Nanobody design against an HMA domain-containing protein from Bacteroides graminisolvens

The starting design is a 126-residue nanobody that sits on its target, an HMA domain-containing protein, mainly through CDR2. Computed structures and predicted interface quality, not measurements, lie behind every contact and outcome described here. Numbering runs sequentially along each chain, not by an antibody scheme.

Target sequence: MKKVFLMLTIVAFSSVVVNAQSHVGHHATTTQKAKTSSTHAMLGVQGNCDMCKARNEKAALGVKGVSSAMWEAKDQKLHVNYNASVTNLSAISKAIAKVGHDTEKDKAIPEVYKALPGCCKYKK

Starting nanobody: QVQLVESGGGLVQAGGSLRLSCAVSGRTFSDLDLGWFRQAPGKEREFVATIFSVADITLYADSVKGRFTISRDTAKNMVFLQMNSLKIEDTALYYCAVYRPEPRSGGSLGSYYIYWGQGTQVTVSS

Predicted complex (target, then binder):
Amino acid sequence: MKKVFLMLTIVAFSSVVVNAQSHVGHHATTTQKAKTSSTHAMLGVQGNCDMCKARNEKAALGVKGVSSAMWEAKDQKLHVNYNASVTNLSAISKAIAKVGHDTEKDKAIPEVYKALPGCCKYKK
Amino acid sequence: QVQLVESGGGLVQAGGSLRLSCAVSGRTFSDLDLGWFRQAPGKEREFVATIFSVADITLYADSVKGRFTISRDTAKNMVFLQMNSLKIEDTALYYCAVYRPEPRSGGSLGSYYIYWGQGTQVTVSS
Repeated sequence: MKKVFLMLTIVAFSSVVVNAQSHVGHHATTTQKAKTSSTHAMLGVQGNCDMCKARNEKAALGVKGVSSAMWEAKDQKLHVNYNASVTNLSAISKAIAKVGHDTEKDKAIPEVYKALPGCCKYKK
Repeated sequence: QVQLVESGGGLVQAGGSLRLSCAVSGRTFSDLDLGWFRQAPGKEREFVATIFSVADITLYADSVKGRFTISRDTAKNMVFLQMNSLKIEDTALYYCAVYRPEPRSGGSLGSYYIYWGQGTQVTVSS
């Protein structure tokens, strides 16, 4: 028993030193967990022009928990990243509809839509 | 309910400036969407400007864009309209207004109430 413990202690000490250096270096991959709370979604949002783009993106970013928003006229989609423990796509949709733009989930308020700049009037 | 008291109207020469103020009283000022509307005699009430609670997004009628600036002071419960380069066509009774979504269980933003102050007169002379 004592002879085996002495041999294991010497070998374990040498192996632990070498292995510890290797494992510490490779365990740095834990830094990749920073984005696990972000949700990616697309929302249909109507609009025509760069002023619509600016308004739609600013409204989405004004919702607490939204980290990024990009709207494109060519596909009528808002690309959004948000913290799902803080907000949701329905809250983002309502914020955009409030400022005058229809979404796939919510209609714009008629009085606000009528007040949009002429280039933003997407209803015919 | 929300109460709205406008002030700052008056007589001004064309090219001049005025600043309208609206004192807003009520329980939820920071969540209100606030605006200015105007009505000239014999005309329908028309939109001038709004400032939304979401990100302080602003919206202006084309006729005032570049000349008028809406702003608010949440600490003082005030909304303002800075009017520059005034024209005779800007003569109207100016109303402070608040947008409020209709309360609905499980509903949408399909309807707003608009509450109005009594208005403040702006008269632009040549």

In CDR2, Phe52 rests on the target's Lys98, Val99 and Val112, while Val54, Ala55 and Ile57 cover a helical stretch of the target at Lys58, Ala59 and Gly62. The binder's Leu59 meets target Ala115 and Leu116, and framework Phe47 also touches that alanine. Asp33 in CDR1 forms a salt bridge with target Lys98. From CDR3, Leu109 reaches target Lys94 and Tyr112 reaches target Ile109. Each step mutates the baseline, meaning the best design so far, and is compared with it.

Step 1 is F52M. In silico, this variant's affinity declines relative to the baseline. Methionine keeps the contact with target Lys98 but loses Val99 and Val112. The pose shifts, and although some new contacts form, the binder's Val54 and Ala55 leave target Lys58, Ala59 and Gly62. In this setting, the flexible chain seems to cover the hydrophobic surface less well than the ring. The starting design remains the baseline.

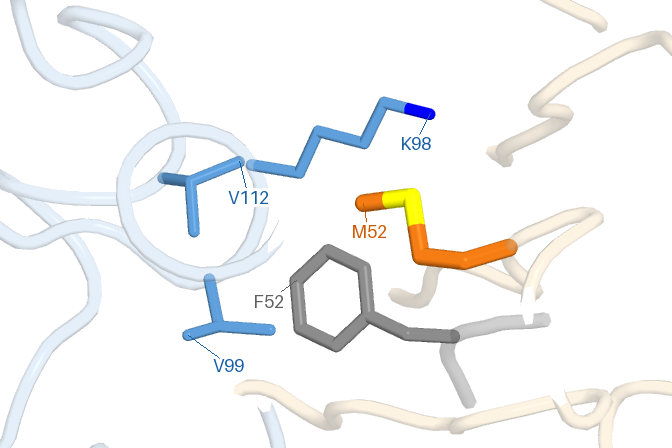
F52M beside target Lys98, Val99 and Val112, with the old side chain in gray, the new one in orange and target residues in blue. The close-ups each come from a single predicted structure, whose polar contacts are dashed; the description keeps to bonds found in a majority of the models.

Step 2 is F52V+Y112F, and the predicted call is that binding is up. Val52 touches only target Lys98, but in CDR3, Phe112 adds target Lys94 and Lys98 to the Ile109 contact that tyrosine made. The pose shifts, bringing framework Phe37 and Phe47 against target Glu111. A ring without a hydroxyl may lie more easily along the hydrocarbon stems of the lysines, though the two mutations are not tested separately. Both enter the baseline.

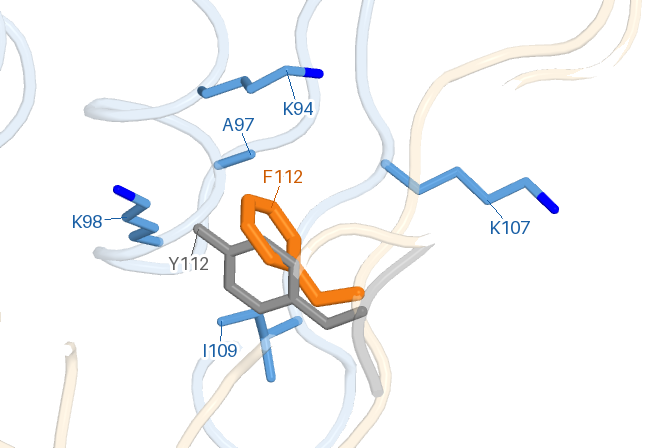
Y112F, with the old binder laid onto the new pose, among target Lys94, Lys98 and Ile109.

In step 3, the binder undergoes V52Q, and its complex is predicted to form less readily. Glutamine touches target Lys98 just as valine does, so the contacts do not explain the decline. A polar amide may be a poor fit so near target Val99. Val52 stays.

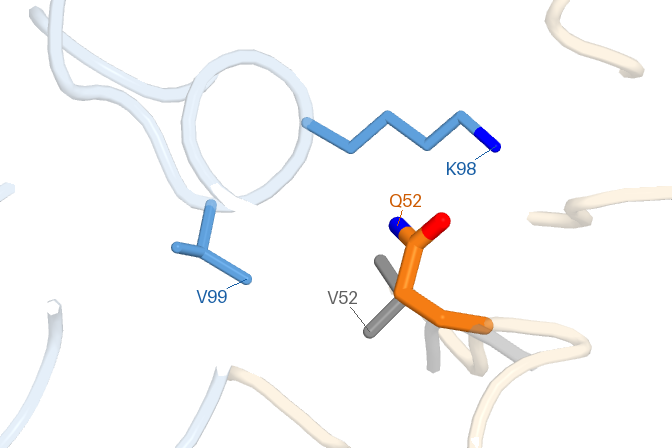
V52Q with target Lys98 and Val99.

Step 4, S53H, leaves the modelled affinity about on par with the baseline. Ser53 in CDR2 has no consistent contact with the target, and histidine only grazes target Lys98. The larger side chain appears to add little, and it is not kept.

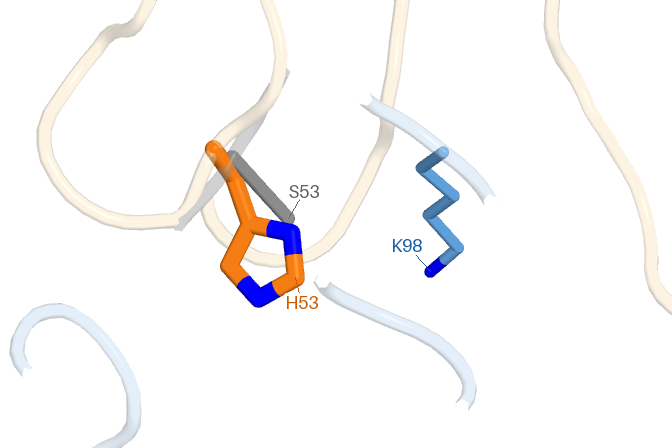
S53H next to target Lys98.

For step 5, S111E, the computed call is that binding is roughly flat. Ser111 in CDR3 only brushes target Asp106 and Lys107, whereas the new glutamate lies against Lys107 and forms a salt bridge with it. Exposed charge pairs often repay little more than the cost of displacing water, which may be the case here. The baseline is unchanged.

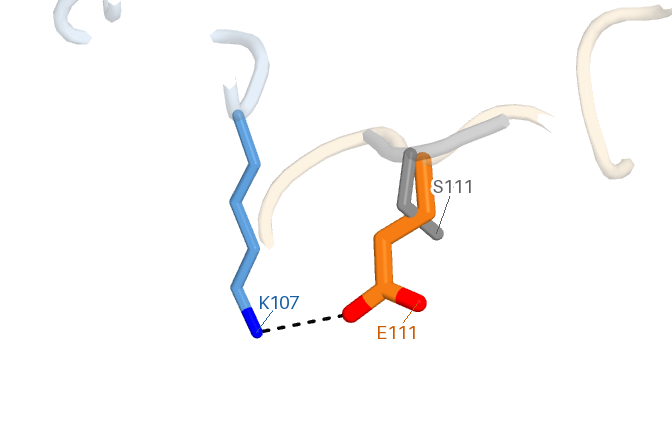
S111E next to target Lys107.

With V52M+S53N+V54P in step 6, the complex is expected to form far more readily. Met52 reaches target Val99 as well as Lys98, and Asn53 gains a backbone hydrogen bond to that lysine. Pro54 keeps target Gly62 and Val63 while giving up valine's contacts with Ala59 and Ala95, and the binder's Leu59 regains target Leu116. Proline may steady CDR2 in a shape that suits these contacts. No single mutation can take the credit, but the contrast with step 1 suggests that the value of Met52 depends on its surroundings. All three are carried forward.

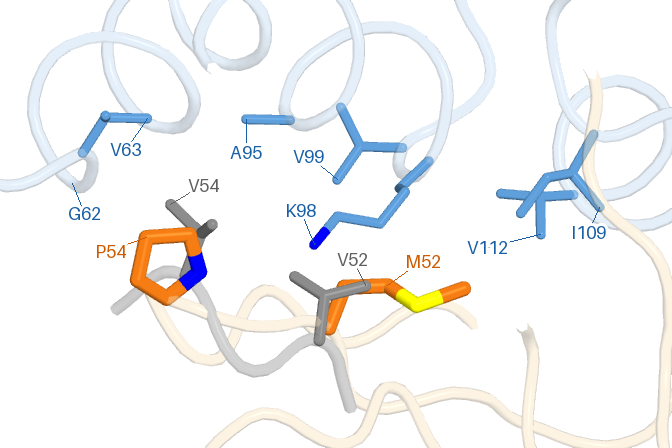
V54P and V52M with target Gly62, Val63, Ala95, Lys98 and Val99.

Step 7 is G110Y, and in silico affinity falls far below the baseline. Gly110 in CDR3 makes backbone-to-backbone hydrogen bonds with Lys105 and Lys107 in a target loop. Tyrosine trades these for packing against target Lys94, Lys98, Asp106 and Ile109, and the binder's Phe112 loses both of its lysines. Glycine probably allows a close backbone approach that a bulky residue prevents, so it stays.

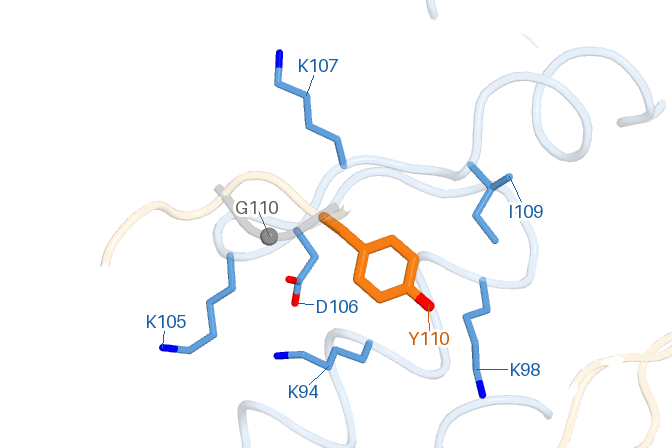
G110Y among target Lys94, Lys98, Lys105, Asp106, Lys107 and Ile109.

The predicted call for step 8, P54R+F112Y, is that binding is sharply down. The complex cannot be modelled reliably, so there are no new contacts to read. The mutations put a long, charged chain where proline fitted against target Gly62 and Val63, and return a hydroxyl to the ring beside target Lys94, Lys98 and Ile109. Either could be responsible, and neither is kept.

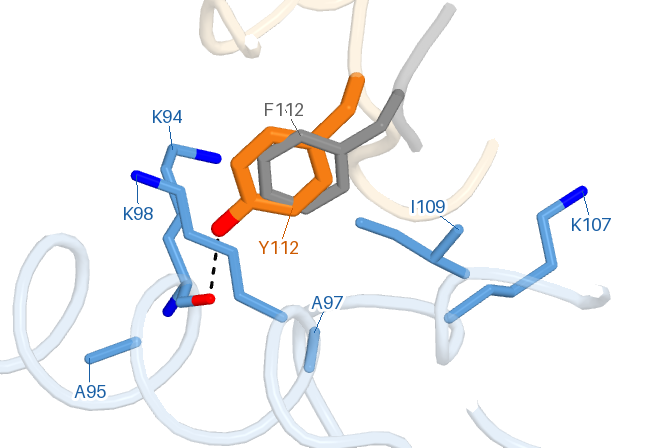
F112Y with target Lys94, Lys98 and Ile109.

If the binder undergoes N53A+G110Y, as in step 9, the complex is predicted to form much less readily. Ala53 preserves the backbone hydrogen bond to target Lys98, so that bond does not need the asparagine side chain. Tyr110 again loses the backbone pairing with the target loop and now touches only target Lys94, while the binder's Met52 comes off Lys98. Step 7 makes the tyrosine the likelier cause. The baseline holds.

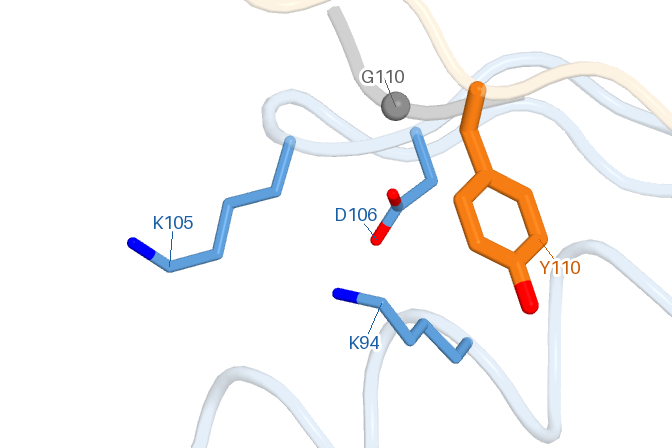
G110Y with target Lys94, Lys105 and Asp106.

In step 10, M52L+Y99Q+S111P, the modelled affinity drops steeply, and no dependable pose emerges. In the baseline, Met52 covers target Lys98 and Val99, CDR3's Tyr99 rests on target Ile109, and Ser111 lies at the edge of the interface. Branching at the first site, losing a ring at the second or constraining the backbone next to Gly110 could each be costly. All three are discarded.

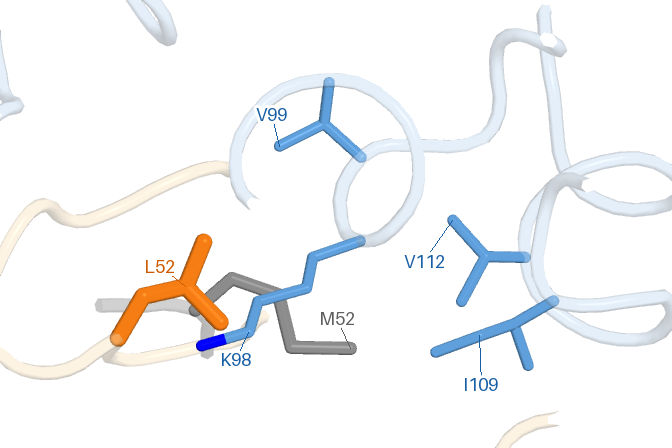
M52L with target Lys98, Val99, Ile109 and Val112.

For step 11, I57E+L59M+F112Y, the computed call is that binding is far down. Glu57 forms a salt bridge with target Lys58 but loses isoleucine's contact with target Ala59. Met59 and the binder's Met52 both lose target Val99, Tyr112 loses target Lys94, and Pro54 leaves target Val63. The new charge pair apparently cannot make up for thinner nonpolar packing, though the blame cannot be divided. None is kept.

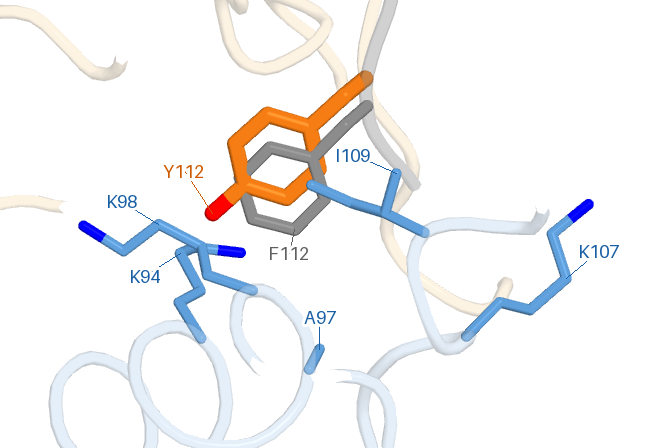
F112Y beside target Lys94, Lys98 and Ile109.

With N53D+A55D+L109F in step 12, the complex is expected to form far less readily. The model finds no trustworthy placement, so any reason is tentative. The acids replace Asn53, which bonds to target Lys98, and Ala55, which touches target Lys58, while a rigid ring replaces the leucine lying on target Lys105 and Lys107. Nearby lysines evidently do not guarantee a benefit from added negative charge. The baseline stands.

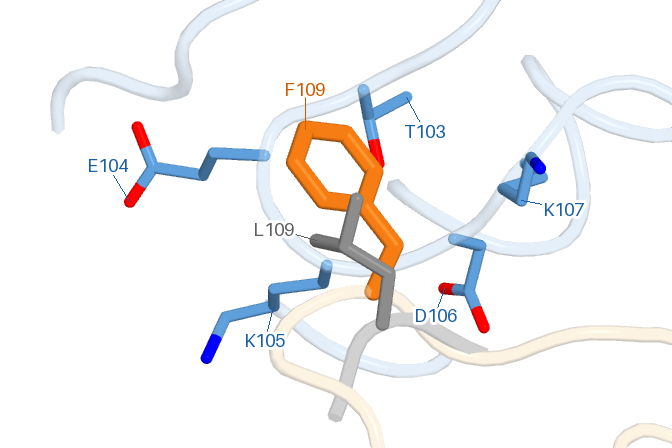
L109F with the target loop from Thr103 to Lys107.

Step 13 is M52F+P101F, and in silico affinity declines heavily. Phe52 keeps target Lys98 but exchanges Val99 for Ile109. In CDR3, Phe101 reaches target Lys94 and Asp106, where proline had no consistent contact, and framework Glu44 gains a salt bridge with target Lys114. However, Pro54 leaves target Gly62 and Val63, and Ile57 leaves target Lys58. The two rings together may lever CDR2 off that helix, and neither is adopted.

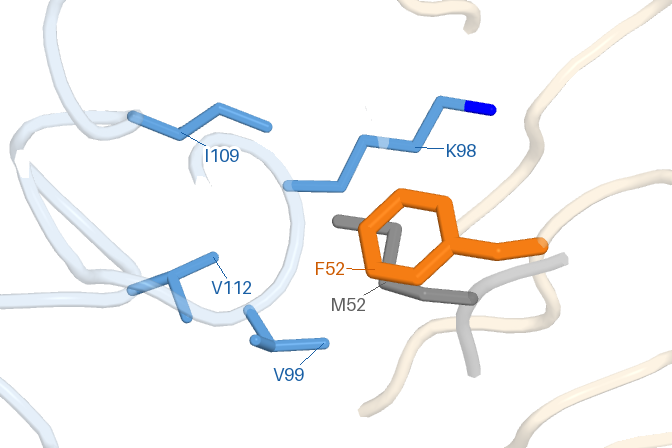
M52F with target Lys98, Val99, Ile109 and Val112.

The predicted call for step 14, S111D, is that binding is strongly down. Aspartate makes no consistent target contact, unlike the longer glutamate tried on an earlier baseline. The binder's Leu109 moves from target Lys105 to Lys94 and Ala97, and Met52 loses target Lys98. The short acid may disturb CDR3 next to Gly110, although its own contacts do not account for so large a drop. Ser111 stays.

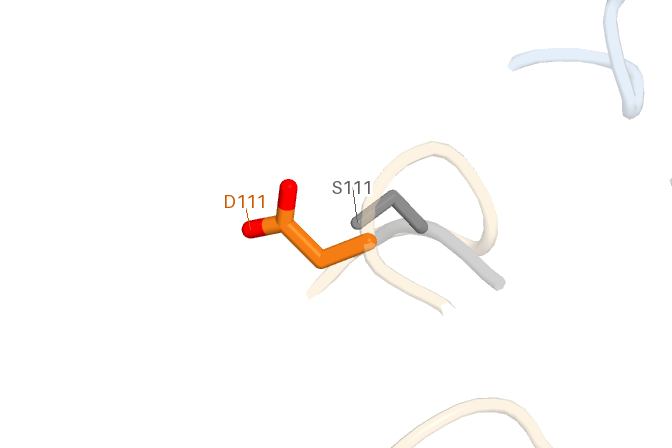
S111D, with the old binder laid onto the new pose and no target residue close enough to be drawn.

In step 15, the binder undergoes T50I, and the complex is predicted to form much less readily. This CDR2 position scarcely meets the target, grazing target Val112 as threonine and Lys98 as isoleucine. The effects appear elsewhere: despite some new packing, Asn53 loses its hydrogen bond to target Lys98, Pro54 loses target Val63 and Ile57 loses target Val99. Thr50 may help position the loop, and it is retained.

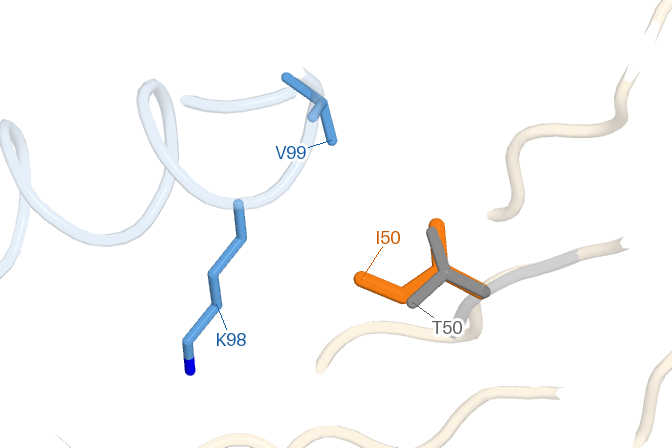
T50I, with the old binder laid onto the new pose, near target Lys98 and Val99.

Step 16 is L59T, and the modelled affinity improves over the baseline. Leucine touches target Val99, Val112 and Leu116, while the smaller threonine sits on Val112 and Ala115. The pose shifts, letting the binder's Tyr99 pack against target Glu111 and hydrogen bond to it. The binder's Arg104 also no longer lies near the like-charged target Lys94, although that separation accompanied a loss in step 14. The shorter side chain probably lets the binder settle better against this helix. Thr59 joins the baseline.

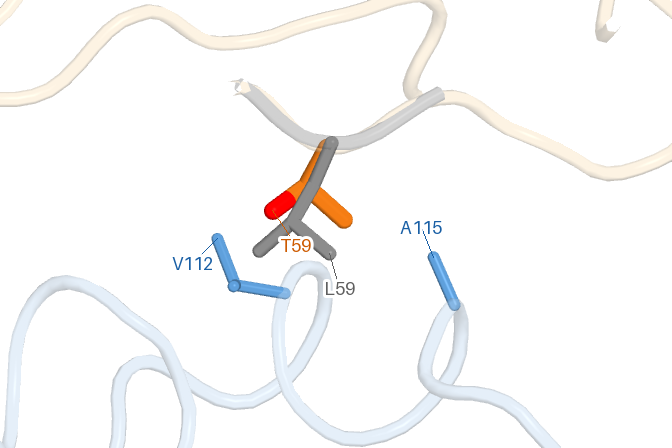
L59T, with the old binder laid onto the new pose, against target Val112 and Ala115.

For step 17, P54V+I57L+L109Q, the computed call is that binding is far down. Gln109 keeps leucine's contacts with the target loop and adds a hydrogen bond to the backbone of target Thr103. In the shifted pose, however, Val54 moves from target Gly62 and Val63 to Ala59 and Ala95, and Leu57 retains only target Val99. Met52 loses that valine, and Asn53 loses its bond to target Lys98. The CDR2 losses seem to outweigh the new bond, and the mutations are dropped.

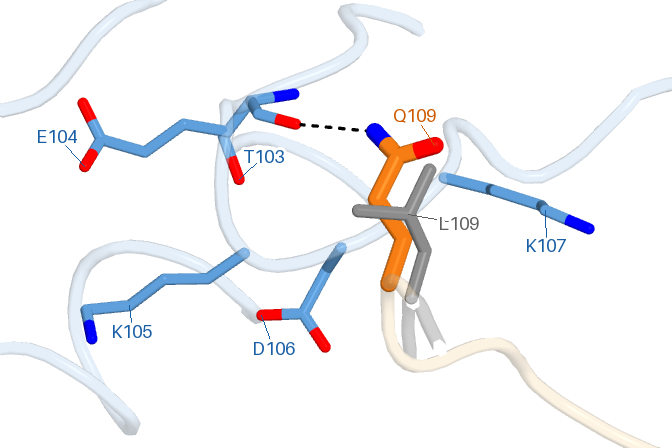
L109Q with the target loop from Thr103 to Lys107.

The best design overall comes from step 16 and differs from the start by F52M+S53N+V54P+L59T+Y112F. Its interface is modelled with confidence, and it is predicted to bind far better than the starting nanobody.

Final nanobody: QVQLVESGGGLVQAGGSLRLSCAVSGRTFSDLDLGWFRQAPGKEREFVATIMNPADITTYADSVKGRFTISRDTAKNMVFLQMNSLKIEDTALYYCAVYRPEPRSGGSLGSFYIYWGQGTQVTVSS

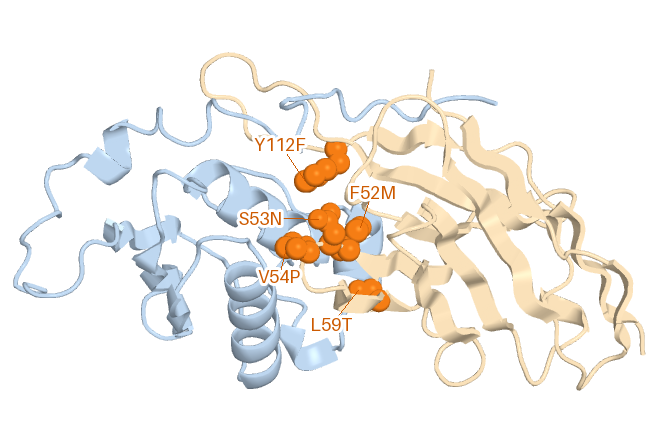
The whole final complex, with the target in pale blue, the binder in pale orange and side chains that differ from the start as orange spheres.

The predictions favor a binder that surrounds target Lys98, with a salt bridge from Asp33, a backbone hydrogen bond from position 53 and nonpolar packing from Met52 and Phe112. In CDR2, they favor methionine at 52 in combination with Asn53 and Pro54, the proline resting on target Gly62 and Val63. The best design also keeps Ile57 across target Lys58, Ala59 and Val99. Threonine is preferred to isoleucine at 50 and to leucine at 59, where it meets target Val112 and Ala115. In CDR3, the favored arrangement has Leu109 along the target loop, Gly110 pairing with that loop's backbone, and Tyr99 joining framework Phe37 and Phe47 at target Glu111.

The predictions argue against bulk at binder position 110, glutamine at 52 and aspartate at 111. They also disfavor replacing Pro54 or restoring Tyr112, though those are tested only alongside other mutations. Although the target site is rich in lysine, no variant with an added acid improves predicted binding, and new contacts do not pay off when they come at the cost of CDR2's fit or the backbone pairing at Gly110.